Point mutations in a nanobody against an archaeal Lrp/AsnC family regulator

The site on this target, an Lrp/AsnC family transcriptional regulator from Archaea, posed a problem of mixed chemistry. Its helices and loops placed aromatic and aliphatic side chains among arginines, lysines and acidic residues, so a binder had to cover nonpolar surface without leaving nearby charges buried and unpaired. The structures described here were computed, and each outcome was a prediction about binding rather than a measurement.

Target sequence: MAFEDLTEFETRLFEWIRQSDFEEVPWKAARAAKAFKVSVEEVNEALAALTSKIPHNIYVHYEDGAIRISAER

Starting nanobody (VHH): QWQLVESGGGLVQAGGSLRLSCTASGFTFSNAGMGWYRQTAGNEREWVAFITSTDITEYADSVEGRFTISRDNAKNTVYLQMNSLKPEDTAVYYCAAKEIDYRTQGSRKYWGQGTPVTVSS

Residues were numbered sequentially along each chain, not by an antibody scheme. Every mutation was made in the binder, on the running best, which at first was the starting design.

Step 1 combined two CDR2 mutations, F to P at position 50 and I to R at position 56. F50 had rested against target S20 and D21, and I56 against target W16, A35 and F36. The modelled interface deteriorated sharply, and the variant could not be placed reliably on the target. Proline may have disturbed the strand, and arginine would have brought charge to a nonpolar patch, but the two effects were not separated.

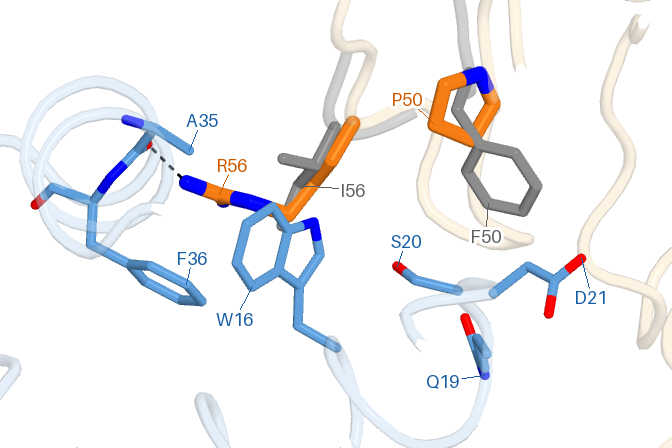
F to P at position 50 and I to R at position 56, with old side chains in gray, new ones in orange, and target W16, Q19, S20, D21, A35 and F36 in blue. Dashes in these pictures mark polar contacts in a single prediction; some don't hold up in repeat predictions, and the text doesn't count them.

Step 2 changed I to K at position 100 in CDR3, where isoleucine had lain against target R18 and Q19. The modelled interface deteriorated, leaving no dependable binding geometry. A plausible cause was the positive charge introduced beside the target's arginine.

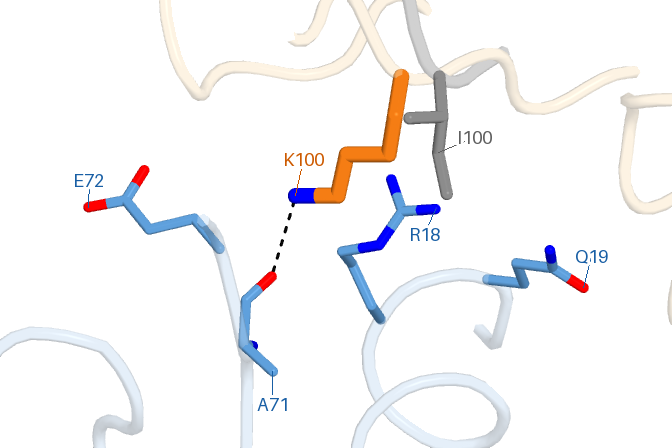
I to K at position 100, with target R18, Q19, A71 and E72.

In step 3, Q to Y at position 105 replaced a CDR3 glutamine that had hydrogen-bonded to target R18 and leaned on target R73. The result was a poorer modelled interface. The contacts of the tyrosine were uncertain, though its rigid ring may have been too bulky for the space by these arginines.

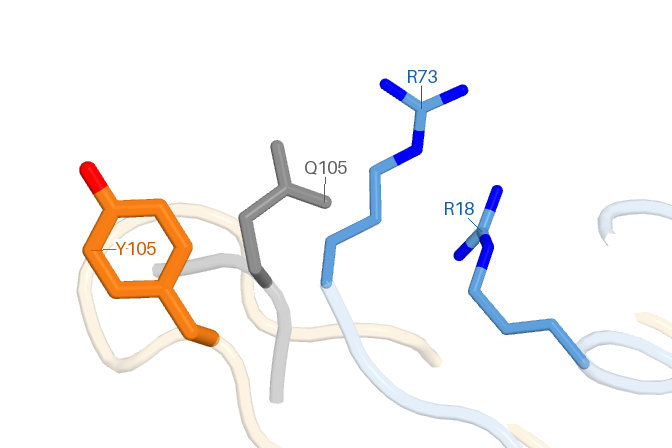
Q to Y at position 105, with target R18 and R73.

Step 4 made I to L at position 100, again at the contact with target R18 and Q19. The modelled interface was essentially unchanged, and isoleucine was kept. Leucine touched the same two residues, suggesting that either aliphatic shape could serve. Elsewhere, a hydrogen bond to target Q19 passed from binder S53 to T54, and binder Q105 lost its bond to target R18. Binder K98 gained contact with target D21, and binder K109 formed a salt bridge with target E24.

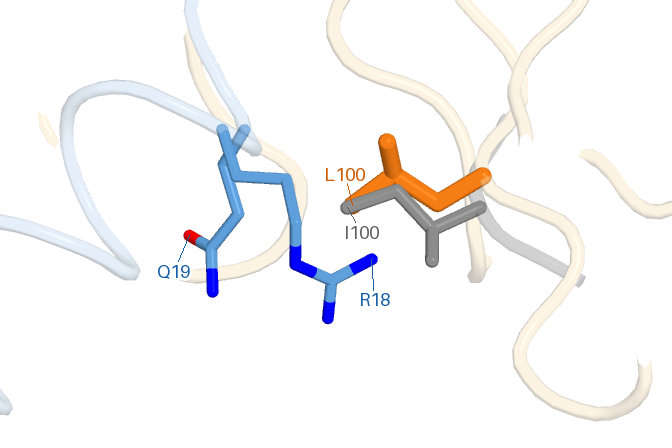
I to L at position 100, with target R18 and Q19.

Step 5 paired G to F at position 33 in CDR1 with E to R at position 58 in CDR2. G33 had only grazed target Q19, whereas E58 had lain against target W16 and F22. A large deterioration of the modelled interface followed, with no trustworthy arrangement of the complex. The phenyl ring may have lacked room, or the arginine may have been repelled by target R31; neither mutation was tested alone.

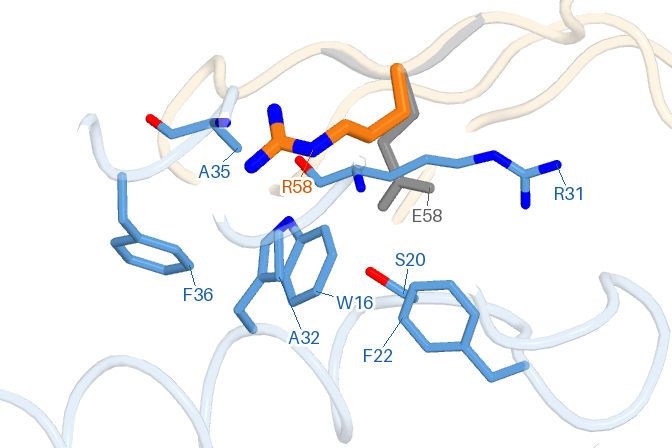
E to R at position 58, laid onto the earlier design's pose, with target W16, F22, R31 and neighbouring residues.

Step 6 introduced I to V at position 100 and Q to Y at position 105, whose original side chains had together touched target R18, Q19 and R73. The modelled interface deteriorated, and the binding geometry was unresolved. Because the tyrosine alone had caused a similar decline, little could be concluded about valine.

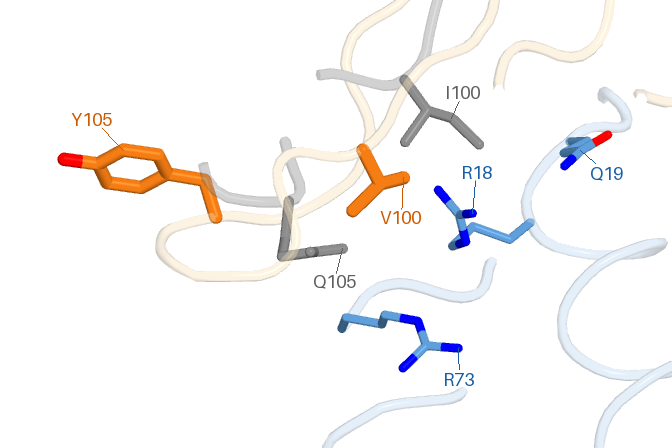
I to V at position 100 and Q to Y at position 105, with target R18, Q19 and R73.

Step 7 changed K to D at position 98 in CDR3, where lysine had donated hydrogen bonds to the backbone of target R18 and S20. The modelled interface deteriorated severely, and no reliable contacts could be assigned. These backbone carbonyls lay at the end of a target helix, a setting that generally favors positive charge. Aspartate could not donate to them and was probably also repelled by target D21.

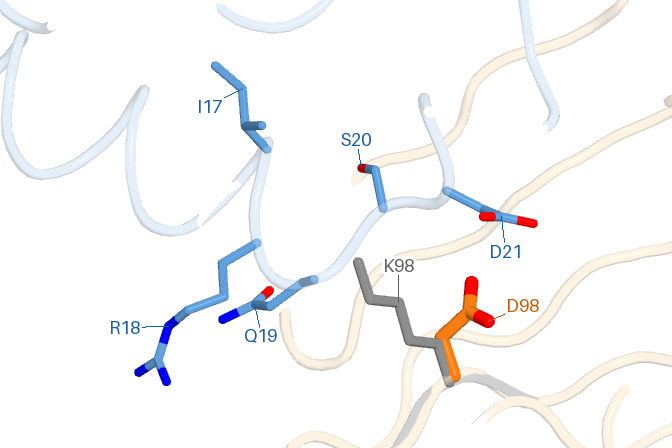
K to D at position 98, laid onto the earlier design's pose, with target I17 through D21.

In step 8, K to S at position 98 put a small, neutral side chain in place of the same backbone-binding lysine. Here too the modelled interface was far poorer, without a settled placement. Repulsion alone therefore seemed insufficient to explain the aspartate result. Serine lacked the positive charge and was probably too short to reach the target backbone.

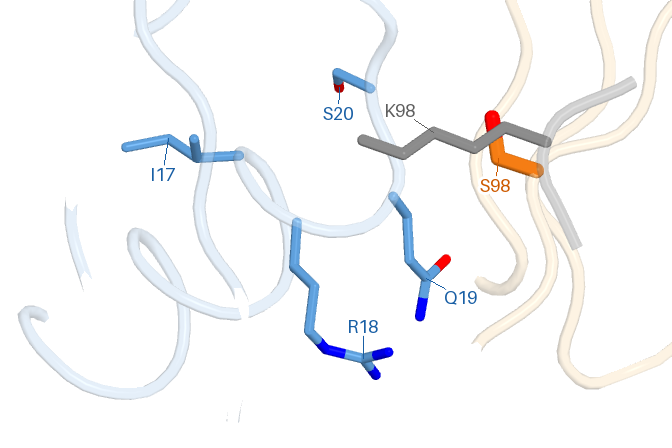
K to S at position 98, with target I17 through S20.

Step 9, Q to G at position 105, removed the side chain that had met target R18 and R73. The modelled interface held about level, and the running best kept its glutamine. Glycine made only glancing contact with target E72 and R73. The glutamine's hydrogen bond thus appeared dispensable, and the earlier tyrosine had more likely done harm through its bulk.

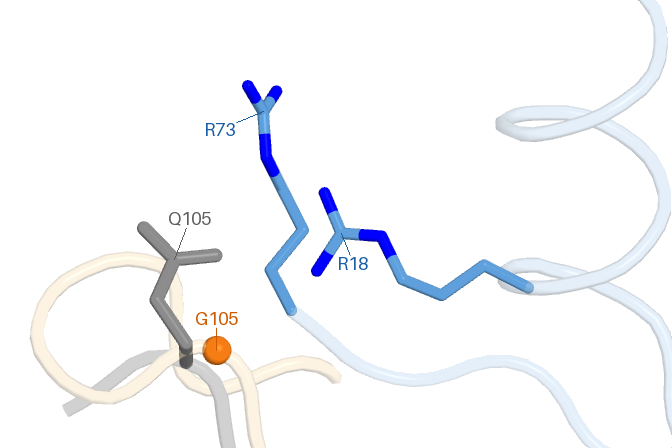
Q to G at position 105, with target R18 and R73.

Step 10 made K to Q at position 98, offering an amide to the backbone of target R18 and S20 in place of the lysine's amine. The modelled interface deteriorated greatly, and the complex was poorly defined. Since glutamine is fairly long and can donate hydrogen bonds, the three replacements together pointed to a need for lysine's charge, its full reach, or both.

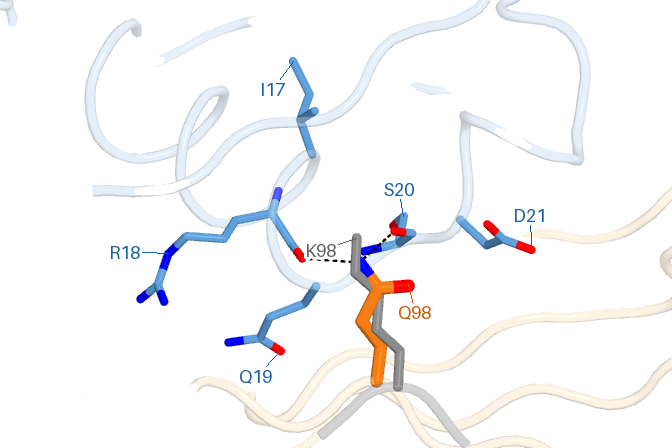
K to Q at position 98, with target I17 through D21.

Step 11 joined Q to G at position 105 with K to M at position 109, also in CDR3. Q105 had contacted target R18 and R73, and K109 had formed a salt bridge with target D21. The deterioration of the modelled interface was large, and no credible docking emerged. As the glycine had been tolerated alone, loss of the lysine's charge near the acidic target loop was the likelier cause, although a joint effect remained possible.

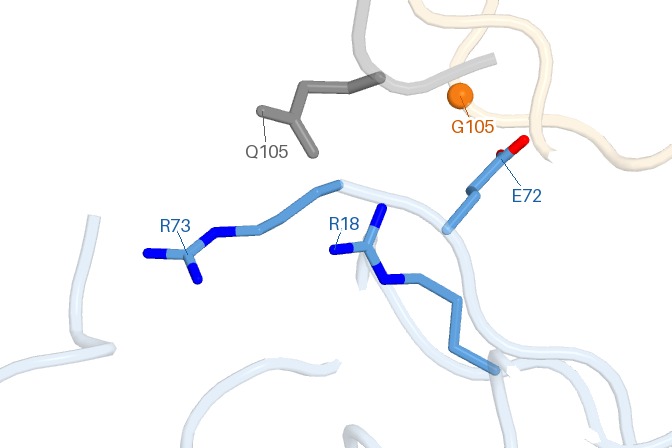
Q to G at position 105, laid onto the earlier design's pose, with target R18, E72 and R73.

Step 12 changed T to D at position 52 in CDR2, where threonine had sat against target Q19. The modelled interface improved, and this variant replaced the starting design as the running best. Aspartate lay against target W16 instead. That shift did not clearly explain the gain, though a negative charge may have suited a target helix that also carried R12.

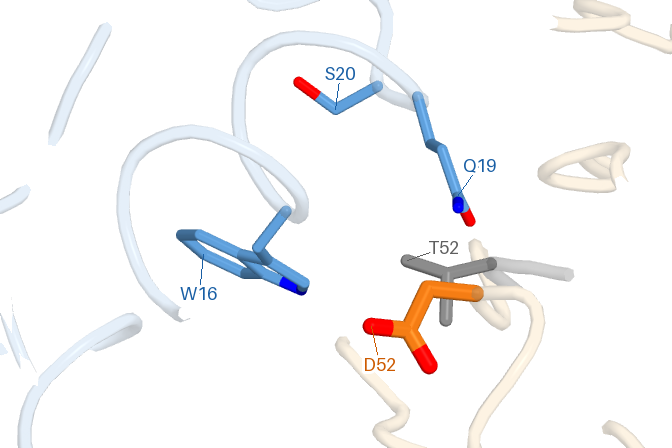
T to D at position 52, with target W16, Q19 and S20.

Step 13 added T to A at position 57 in CDR2 and R to S at position 108 in CDR3. T57 had only brushed target A35, and R108 had made no persistent contact. The modelled interface improved, and both mutations were carried forward with D52. Neither new side chain engaged the target more closely. However, binder Y37, F50 and A96 gathered against target F22 as binder E58 left it. Binder Y37 lost its hydrogen bond to target D21, and binder I100 its contact with target Q19. The benefit was presumably indirect and could not be assigned to either mutation.

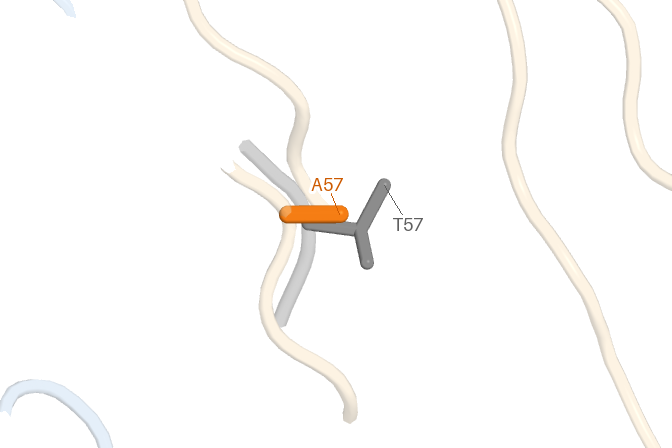
T to A at position 57, with no target residue near enough to be drawn.

In step 14, A to W at position 57 enlarged a residue that had scarcely reached target A35. The modelled interface deteriorated, so alanine stayed. Tryptophan made the same marginal contact, while binder E58 settled against target R31 and binder K98 lost a salt bridge to target D21 that it had held in the running best. The ring apparently added no useful packing and may have shifted contacts elsewhere.

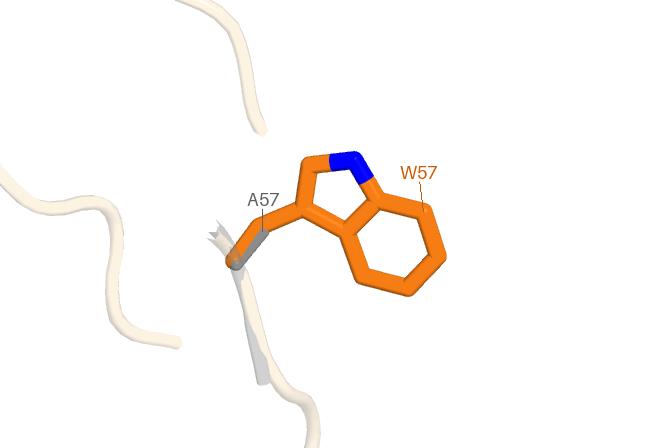
A to W at position 57, with no target residue near enough to be drawn.

Step 15 combined K to D at position 98 with Q to Y at position 105. By then K98 had a hydrogen bond to the backbone of target R18, contacts with target Q19 and F22, and the salt bridge to target D21, while Q105 still met target R18 and R73. The modelled interface deteriorated steeply, leaving the binder without a definite position. Each mutation had been harmful alone in the starting design, and the size of this loss suggested that the aspartate dominated.

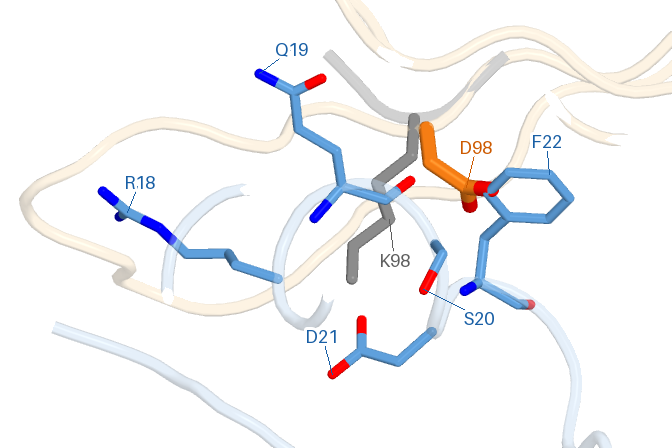
K to D at position 98, laid onto the earlier design's pose, with target R18 through F22.

Step 16 made S to R at position 53 in CDR2, where serine had held target Q19 through both backbone and side-chain hydrogen bonds. A much poorer modelled interface resulted. Arginine kept the backbone bond and rested on Q19, but the side-chain bond was gone. Binder Y37, F50 and A96 withdrew from target F22, while binder E58 returned to it and binder Y37 and K109 bonded to target D21. The long, positive side chain probably fitted badly at a close polar contact on an arginine-bearing helix.

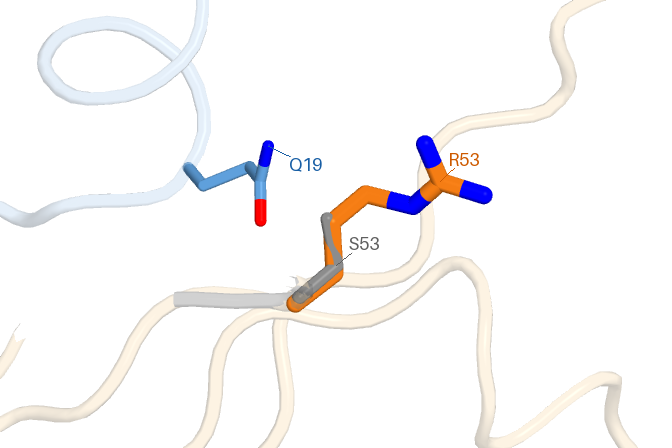
S to R at position 53, with target Q19.

Step 17 changed E to V at position 58, where glutamate had touched target W16 and formed a salt bridge with target R31. The modelled interface improved, and valine entered the running best. It packed against both target residues, while binder D61 took up a salt bridge with R31 and binder I56 gained a backbone hydrogen bond to W16. Binder Y37 regained its bond to target D21 and, with F50 and A96, left target F22. A compact nonpolar group likely suited the tryptophan better, especially with the arginine paired elsewhere.

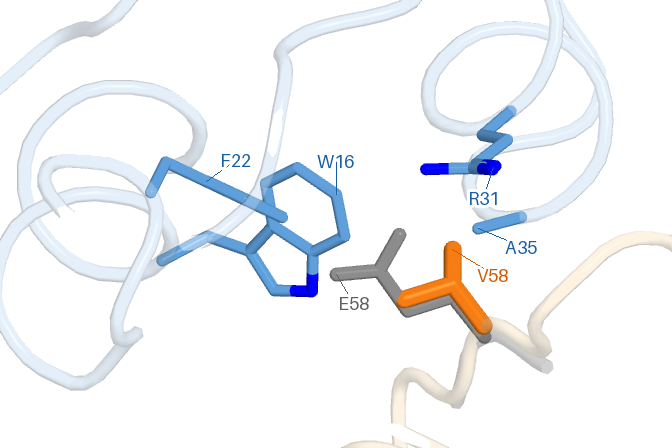
E to V at position 58, with target W16, F22, R31 and A35.

In step 18, V to L at position 58 added one carbon to the side chain lying against target W16 and R31. The modelled interface deteriorated sharply, and valine was retained. Leucine kept both contacts and also reached target F22, and binder K98 gained contact with target R18, but binder I56 lost its backbone hydrogen bond to W16. The longer side chain may have wedged CDR2 away from its close fit on the helix.

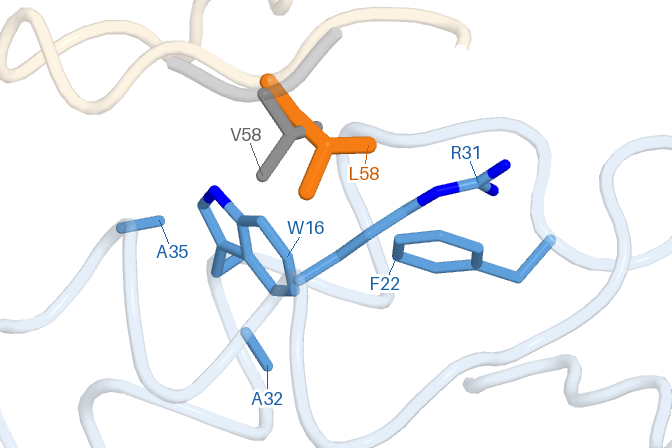
V to L at position 58, with target W16, F22, R31, A32 and A35.

The best design overall came from step 17 and carried T to D at position 52, T to A at position 57, E to V at position 58 and R to S at position 108. Its modelled interface was confidently predicted and greatly improved over the start. In this complex, target R12 formed a salt bridge with binder D52 and a hydrogen bond with binder T54, consistent with an electrostatic benefit from the aspartate. Binder Y102 also hydrogen-bonded to target E15 and Q19.

Final sequence: QWQLVESGGGLVQAGGSLRLSCTASGFTFSNAGMGWYRQTAGNEREWVAFIDSTDIAVYADSVEGRFTISRDNAKNTVYLQMNSLKPEDTAVYYCAAKEIDYRTQGSSKYWGQGTPVTVSS

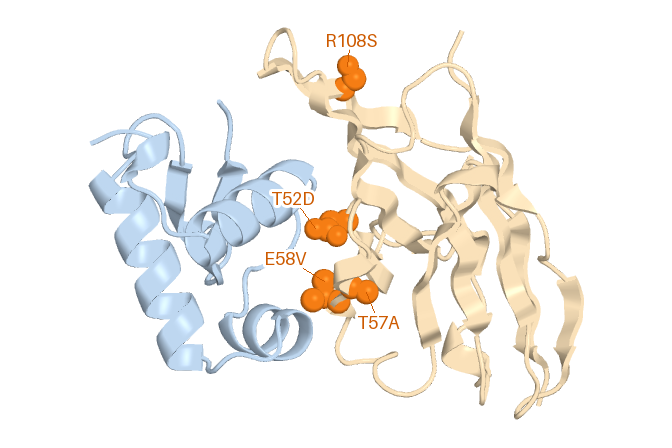
The whole final complex, with the target in pale blue, the binder in pale orange and the side chains that differ from the start as orange spheres.

Taken together, the predictions favored a CDR3 with lysine at position 98, facing the backbone of target R18 and S20, and probably lysine at 109, facing target D21. They accepted isoleucine or leucine at 100 and glutamine or glycine at 105. In CDR2 they favored aspartate at 52 near target R12, a small hydrogen-bonding serine at 53 against target Q19, and a compact valine at 58 against target W16 and R31. Nonpolar F50 and I56, like small A57 and S108, were supported mainly by paired mutations. The binder's framework supplied further contacts that were never varied, with Y37 on target D21, W47 on target V25 and R31, and acidic D61 and E64 opposite target K28, R31 and K34. The predictions disfavored every tested replacement of binder K98, long positive side chains at 53 and 100, large aromatic rings at 57 and 105, and even the modest extra length of leucine at 58.